# Designing a nanobody against LsrG

The target is the bacterial autoinducer-2 (AI-2) modifying protein LsrG.

Target sequence: MYVVLVKFRARTEFAERFRALVYEQAANSLGREAACRRFDVAFDPNNGAAYLLYEVYDDRAAFDAHLQTEHFKVFDAAVRDGIESKEVSCWELADGNPR

Starting nanobody, numbered sequentially along the chain: DVQLVESGGGLVQAGGSLRLSCAASGFTFSDSLMYWGRQAPGKGREWVSGIYADGDSTAYASSVKGRFTISRDNAKNTLYLQMNNLKPEDTALYYCVKREVILSPNLGLGGVYEYWGQGTQVTVSS

The predicted pose of the binder on its target:
Amino acid sequence: MYVVLVKFRARTEFAERFRALVYEQAANSLGREAACRRFDVAFDPNNGAAYLLYEVYDDRAAFDAHLQTEHFKVFDAAVRDGIESKEVSCWELADGNPR
Amino acid sequence: DVQLVESGGGLVQAGGSLRLSCAASGFTFSDSLMYWGRQAPGKGREWVSGIYADGDSTAYASSVKGRFTISRDNAKNTLYLQMNNLKPEDTALYYCVKREVILSPNLGLGGVYEYWGQGTQVTVSS
């Protein structure tokens, strides 16, 4: 399985809106993408503008398809001017991990 | 209330085919993400295949890709799994699964919930 970690830092004045948008994106991926296995939204309890997304897809092609969905494109455009940083890293899930 | 009723299982020789059906009711089927899952004896539940809407998104576990085809008929509220070139390793209880996603930061409620049917047995003999 293909793992994607995304770290966001939202501008302070955008943080509440970012929270709503990122939860909506998680719900859309989980509810509309057959190959999206997991989409966890985590936040820093000491910094309400910092988020970690833990995403699991069947494979790299499934993640590429995720990037082409309309709901992702809407999310990406909606947050672009409100985030200070976005870091993306991609990994393969090791054997013996839960499916 | 969500109801999922699987059928079409049976005993088949290796290399054979079966078509599973799932009759769904109690929710708006046409805009739901639906799955087939399975559980082999002594093992945990395994995700098999999923489909969204009219087939806008489909996915398969690597162990069944190329052999199994998921489909749906939204007019009949029915989910299908065509299983070809069956192997003894495909022996399992097969489940129809509806995923429900409730993620809302404002309500304090959130989660991914799954509704599972009772299952239909598929047994593949060598």
């Amino acid at each position: 399985m293909y793992v994607v970690l995304v770290k966001f830092r939202a501008r302070t004045e955008f943080a509440e809106r970012f929270r709503a948008l990122v939860y909506e994106q998680a719900a859309n991926s989980l509810g509309r993408e057959a190959a999206c296995r997991r989409f966890d939204v985590a936040f820093d309890p000491n910094n309400g503008a910092a988020y970690l997304l833990y995403e699991v897809y069947d494979d790299r092609a499934a993640f590429d398809a995720h990037l082409q969905t309309e709901h992702f494109k809407v999310f990406d455009a909606a947050v672009r001017d409100g985030i200070e940083s976005k870091e993306v890293s991609c990994w393969e899930l090791a054997d013996g991990n839960p499916r | 209330d969500v109801q999922l009723v699987e059928s079409g299982g049976g005993l088949v020789q290796a290399g054979g085919s079966l078509r599973l059906s799932c009759a769904a009711s109690g929710f708006t089927f046409s805009d739901s993400l639906m799955y087939w899952g399975r559980q082999a004896p002594g093992k945990g539940r395994e995700w098999v295949s999923g489909i969204y809407a009219d087939g806008d998104s489909t996915a398969y576990a690597s162990s069944v890709k190329g052999r199994f085809t998921i489909s749906r008929d939204n007019a009949k509220n029915t989910l299908y799994l065509q299983m070809n070139n069956l192997k003894p390793e495909d022996t399992a209880l097969y489940y129809c699964v509806k995923r429900e996603v409730i993620l809302s930061p404002n309500l304090g409620l959130g989660g991914v919930y799954e509704y599972w049917g009772q299952g239909t047995q598929v047994t593949v003999s060598s």

Every structure and binding outcome here is a prediction, with no affinity measurements behind it.

## CDR3 and the target helix

Design 1 combines R99A and L103N in the nanobody's CDR3. R99 hydrogen-bonds to the backbone of target L30 and C36, while L103 rests against target A27. The pair is predicted to be severely damaging, and the model cannot place the nanobody reliably. Alanine cannot replace arginine's hydrogen bonds, and asparagine is a polar substitute for a greasy contact, so either could be responsible.

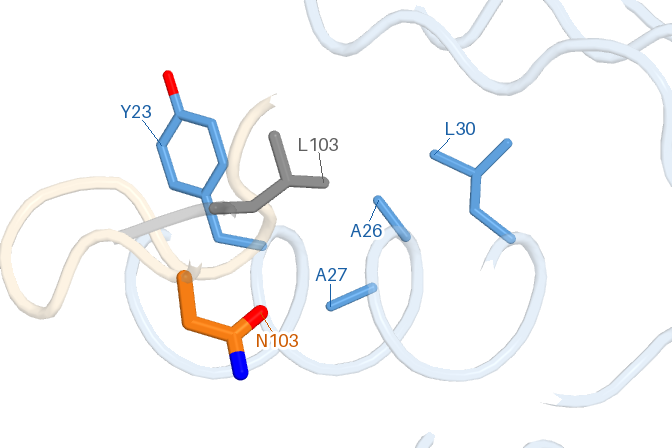
L103N overlaid on the earlier pose near target Y23, A26, A27 and L30, with the old side chain gray, the new one orange and target residues blue. Dashes in these pictures mark polar contacts in a single prediction; the description keeps to bonds found in a majority of the models.

Design 2 makes Y35R in CDR1 and V101W in CDR3. Nanobody Y35 only grazes target L30, whereas V101 packs against A27 and L30 on a target helix. By the model, this variant is far less likely to bind than the start, and no dependable complex emerges. Tryptophan may be too bulky here, or arginine may be a poor neighbor for a leucine.

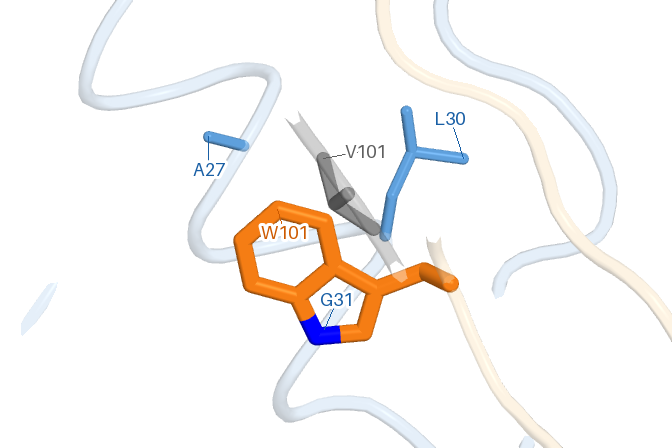
V101W beside target A27, L30 and G31.

Design 3 carries G110L alone, at a CDR3 glycine with no steady target contact. It is predicted to bind better and becomes the running best. The new leucine lies against target Y23, A27 and L30. Glycine has no side chain to offer, so the gain probably comes from covering this largely nonpolar face of the helix and shielding it from water.

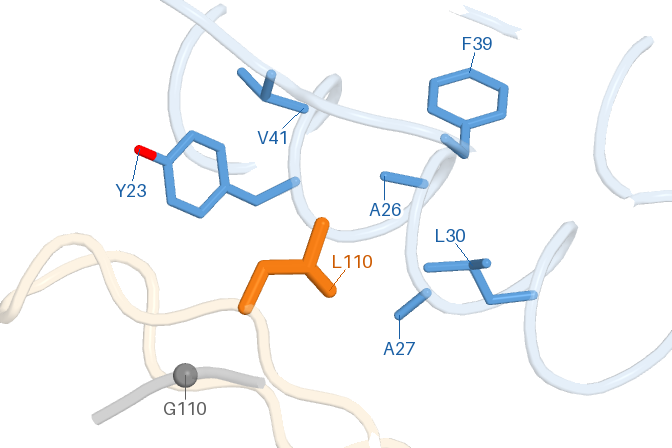
G110L with target Y23, A26, A27, L30, F39 and V41.

Design 4 introduces V101D into the running best, replacing the valine that touches target A27 and L30. The mutation is predicted to be highly damaging, leaving the binding mode unresolved. Aspartate is close to valine in size, which points to chemistry as the cause: a carboxylate pays heavily to shed its water, and alanine and leucine side chains offer no hydrogen bonds in return.

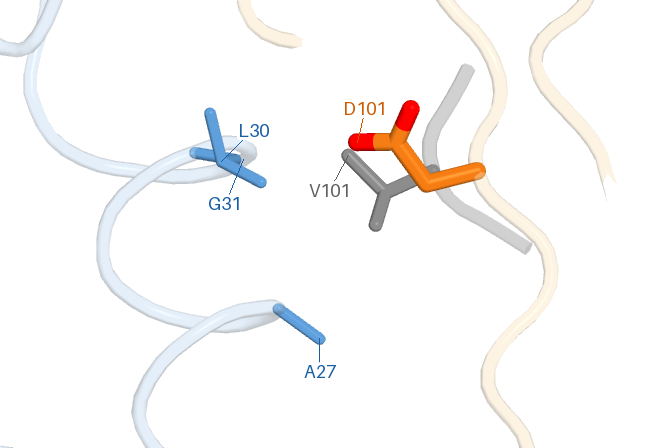
V101D overlaid on the earlier pose near target A27, L30 and G31.

## CDR3 and the target backbone

Design 5 tests R99N, changing only the nanobody arginine that bonds to the backbone of target L30 and C36. It is predicted to bind much worse, with no convincing placement on LsrG. Asparagine can donate hydrogen bonds, but it is probably too short to reach the same backbone oxygens.

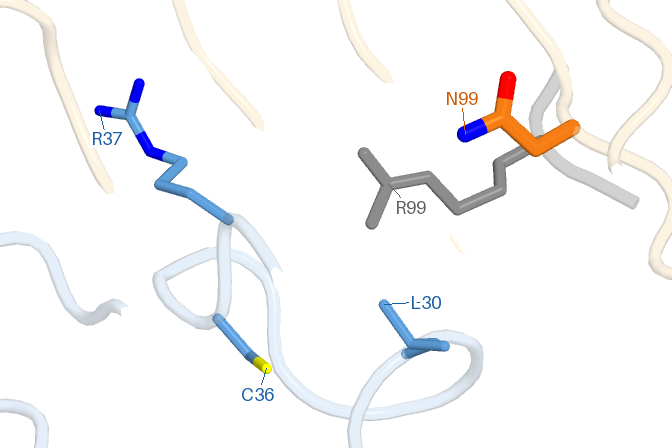
R99N overlaid on the earlier pose near target L30, C36 and R37.

Design 6 replaces the same backbone-bonding arginine with a large aromatic residue, R99Y. The model finds this version far less likely to bind, and its position is again uncertain. Tyrosine has more reach than asparagine, but a rigid ring with a single hydroxyl seems unable to imitate a flexible chain ending in several donors.

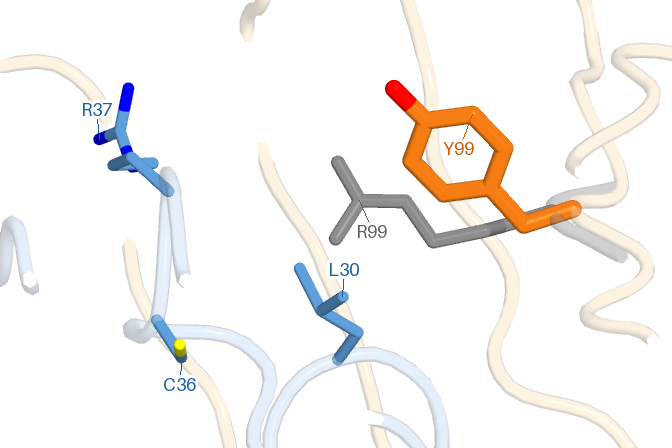
R99Y overlaid on the earlier pose near target L30, C36 and R37.

Design 7 pairs R99Q with L109K, altering both that arginine and a CDR3 leucine that brushes target Y23. The combination is predicted to be very damaging and yields no trustworthy complex. The lysine's effect cannot be separated out, but alanine, asparagine, tyrosine and glutamine at 99 have now all accompanied large losses. Arginine's combination of length, charge and hydrogen-bond donors appears hard to replace.

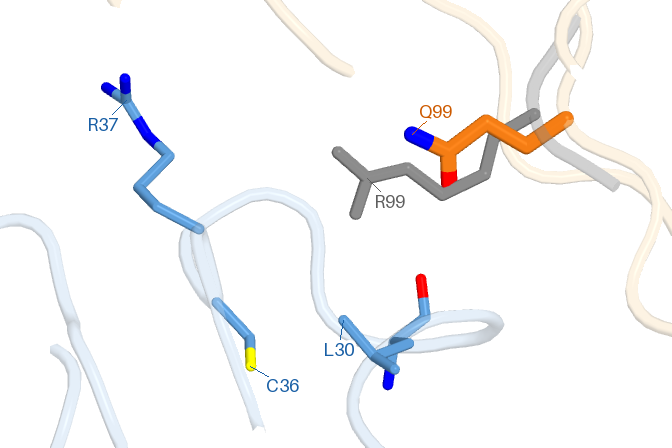
R99Q overlaid on the earlier pose near target L30, C36 and R37.

## CDR1, CDR2 and the end of the helix

Design 8 enlarges two nanobody side chains with Y52W and L110F. Y52, in CDR2, lies against target G31 and R32 where the helix ends, and L110 covers Y23, A27 and L30. Predicted binding is much worse, and the model settles on no clear arrangement. Both replacements keep a nonpolar surface, so crowding at one site or both is a plausible cause.

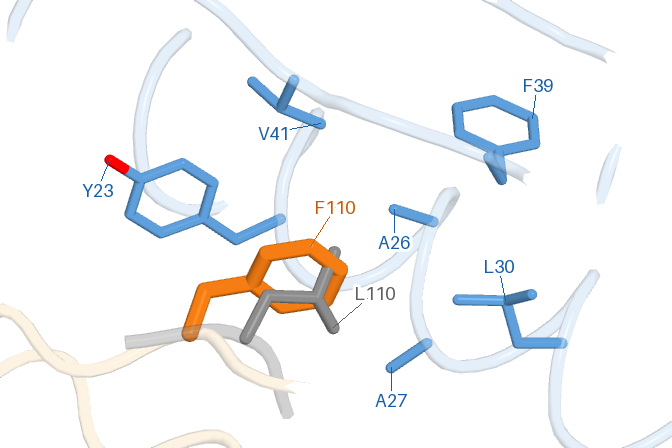
L110F with target Y23, A26, A27, L30, F39 and V41.

Design 9 makes two modest changes in CDR2, G50S and Y52F. G50 has only a glancing contact with target A34, and Y52 still rests on G31 and R32. This pair is predicted to be strongly damaging, with the docking left in doubt. The contacts do not explain so large an effect, although serine could crowd a spot where only glycine fits.

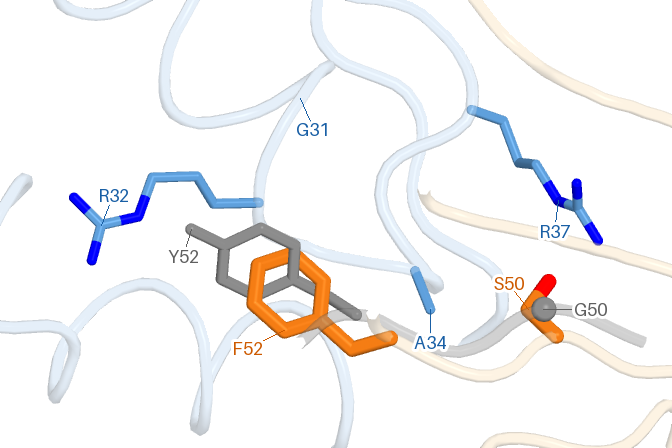
Y52F and G50S near target G31, R32, A34 and R37.

Design 10 combines L33D in CDR1 with A59G in CDR2. Nanobody L33 touches target G31 and A34, while A59 meets A34 and A35 in the loop after the helix. By the model, binding becomes far less likely, and no credible complex forms. Aspartate brings a charge to small, uncharged partners, and glycine removes a packing methyl group. Either could contribute.

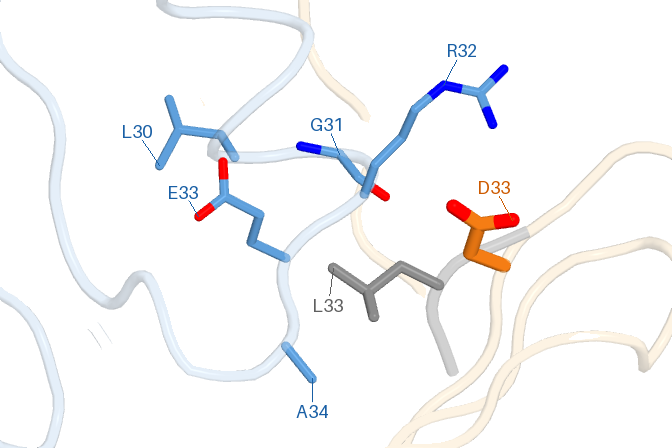
L33D beside target L30, G31, R32, E33 and A34.

Design 11 changes only the leucine facing target G31 and A34, through L33P. It is predicted to bind far worse and cannot be positioned with any certainty. Proline is nonpolar too, but its ring restricts the backbone and removes the amide hydrogen, so it may distort CDR1 where it approaches the target.

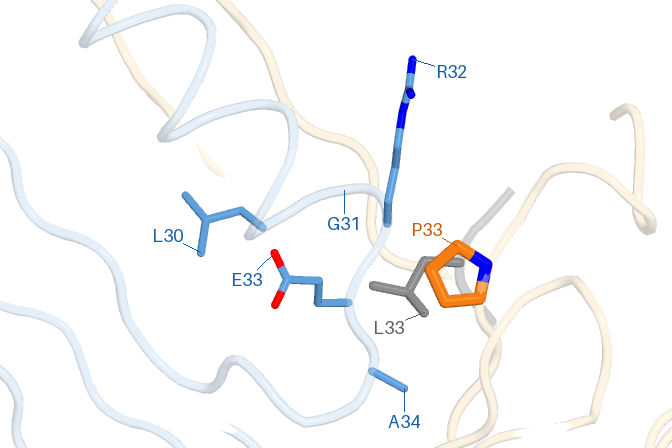
L33P beside target L30, G31, R32, E33 and A34.

Design 12 carries I51G and Y52I in CDR2. I51 scarcely reaches target A34, and Y52 contacts G31 and R32. The pair is predicted to be severely damaging, and the nanobody shifts on the target. G51 now makes a backbone-to-backbone hydrogen bond with target A34, and I52 touches E33. Nanobody L33 gains contact with target R32, and framework W47 with A35 and D58, but S57 loses its hydrogen bond to A34 and A59 leaves A34 and A35. The new contacts evidently do not compensate, perhaps because removing I51 also weakens the support for CDR2.

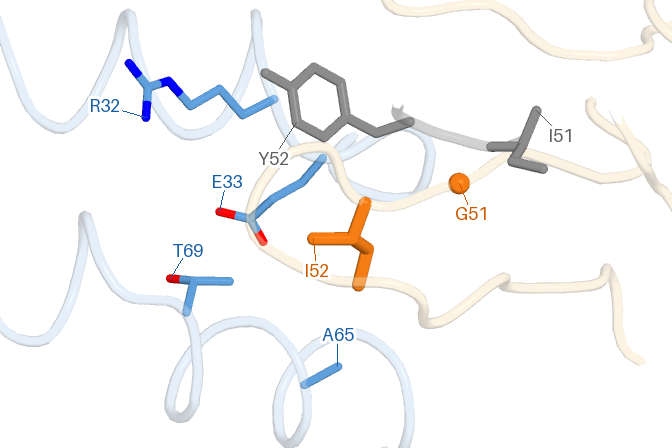
Y52I and I51G near target R32, E33, A65 and T69, with the old binder overlaid on the new pose.

## The tip of CDR3

Design 13 makes P105D. The nanobody proline packs against target A20 and Y23, and its backbone hydrogen-bonds to R19. The variant is predicted to bind worse, so design 3 remains the running best. D105 keeps no steady contact, and nanobody L103 loses a contact with target E24. An aspartate might seem a natural partner for R19, but no salt bridge appears. Proline probably supplies both a packing surface and the shape of the loop.

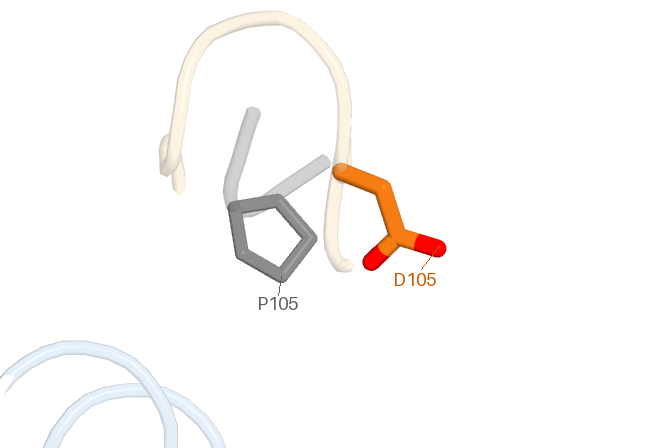
P105D with the old binder overlaid on the new pose and no target residue near enough to draw.

## The target loop and the edges of the interface

Design 14 combines L33A, at the leucine touching target G31 and A34, with L109F, at the one grazing Y23. It is predicted to be advantageous and takes over as the running best. A33 forms a backbone-to-backbone hydrogen bond with target G31 and packs against R32 and A34, while F109 still only skims Y23. Nanobody D31 gains a salt bridge and a backbone hydrogen bond with target R32, and Y35 meets A34. Meanwhile Y52 leaves G31 and R32, and S57 gives up its bond to A34. A smaller side chain at 33 may let CDR1 draw closer, although neither mutation is tested alone.

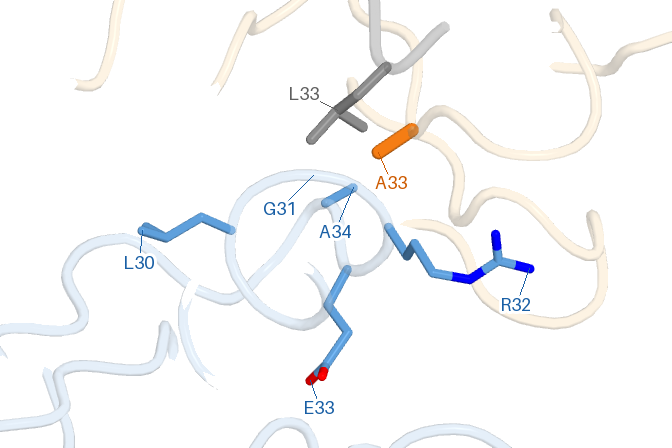
L33A beside target L30, G31, R32, E33 and A34.

Design 15 applies A33S to this running best, adding a hydroxyl to the alanine that bonds to target G31 and touches R32 and A34. The model rates it far less likely to bind and finds no reliable pose. Serine has the same backbone groups as alanine, so the likely problem is a polar atom in a snug spot with no suitable partner.

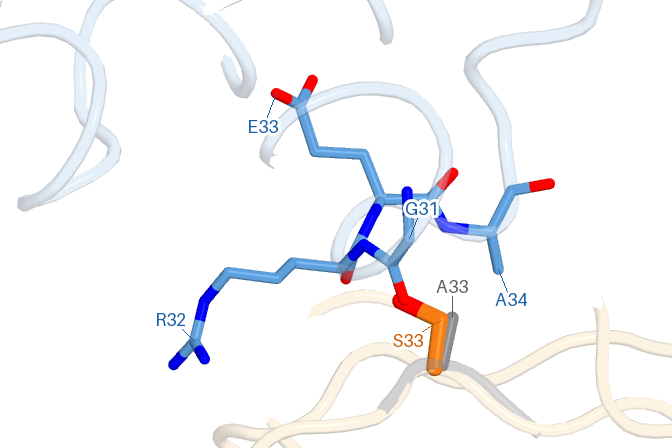
A33S overlaid on the earlier pose near target G31, R32, E33 and A34.

Design 16 makes Y52D and V101I. In the running best, nanobody Y52 lies along target E33, A34 and A35, and V101 contacts A27 and L30. The design is predicted to bind better and becomes the new running best. D52 stays against target E33 and hydrogen-bonds to the backbone of A34, while nanobody A33 also comes to touch E33. I101 keeps valine's partners. Aspartate is well suited to accepting a bond from a backbone amide, and isoleucine adds a little nonpolar bulk, so the gain may come from either or both.

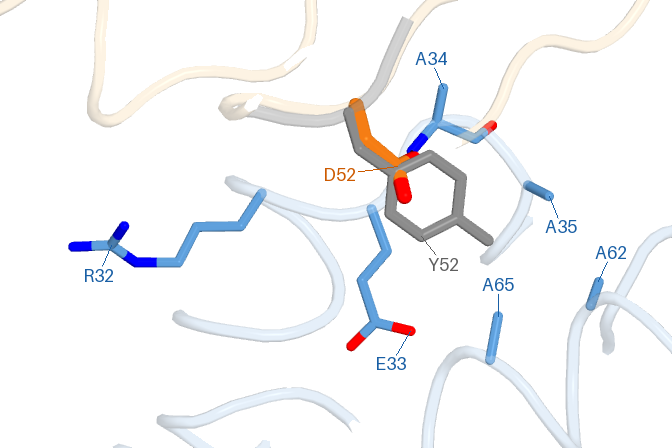
Y52D with target R32, E33, A34, A35, A62 and A65.

Design 17 introduces D56G and S57G in CDR2. D56 has no steady contact, and S57 now only brushes target A65. The pair is predicted to be tolerated, with about the same outcome, and is not carried forward. Neither glycine engages the target, and nanobody A33 and D52 both lose contact with target E33. Those contacts, and the two side chains removed, appear to contribute little.

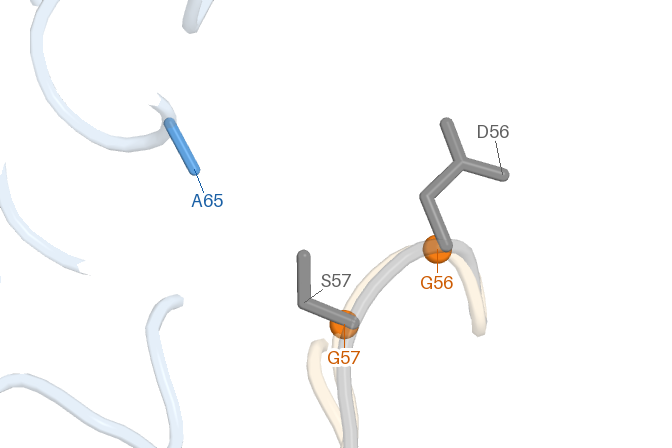
S57G and D56G near target A65.

Design 18 pairs S32N in CDR1 with F109L, which restores the original leucine. S32 lightly touches target G31, as F109 does Y23. Predicted binding is worse. N32 remains marginal, and L109 skims target Y23, A26, A27, L30 and F39. Nanobody P105 and L110 both lose their packing against Y23, and N106 loses a hydrogen bond to target R19. Phenylalanine may help hold CDR3 in shape despite its slight contact, though S32N could share the blame.

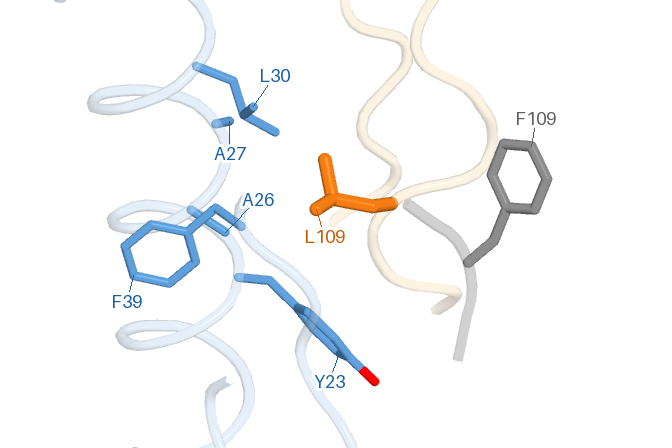
F109L with target Y23, A26, A27, L30 and F39.

## The whole interface

The best overall is design 16, carrying L33A, Y52D, V101I, L109F and G110L. It is predicted to bind far better than the starting nanobody, and the model is confident in its interface.

Final sequence: DVQLVESGGGLVQAGGSLRLSCAASGFTFSDSAMYWGRQAPGKGREWVSGIDADGDSTAYASSVKGRFTISRDNAKNTLYLQMNNLKPEDTALYYCVKREIILSPNLGFLGVYEYWGQGTQVTVSS

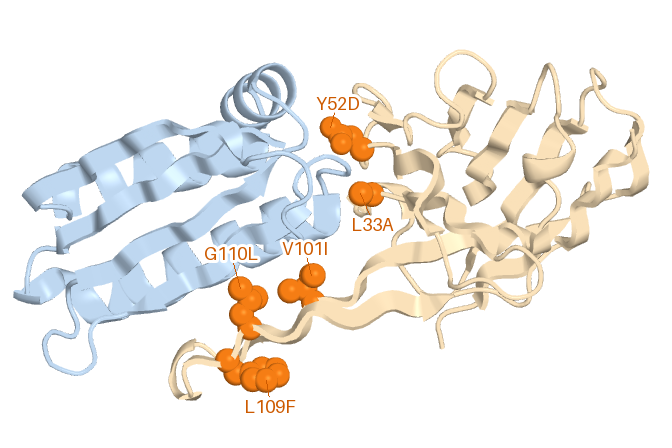
The final complex, with the target pale blue, the nanobody pale orange and side chains that differ from the start as orange spheres.

Along the target helix, the predictions favor nonpolar side chains of moderate size: I101 against A27 and L30, and L110 and P105 against Y23. P105 and N106 also engage target R19, and F109 may support this loop. Arginine at 99, bonding to the backbone of target L30 and C36, has the strongest case for being kept.

Around target G31 to A34, the predictions favor small side chains and close backbone contact. Nanobody A33 bonds to G31, A53 to R32 and D52 to A34, while D31 forms a salt bridge with R32. Nanobody Y35 and W47 add packing against target A34 and R37, respectively, and positions 56 and 57 appear forgiving.

The predictions argue against replacing R99, placing aspartate at 101 or 105, or putting serine or proline at 33. Large aromatics at 52, 101 and 110, aspartate at 33 and changes at 50 or 51 also warrant caution, though those substitutions appear only alongside other mutations.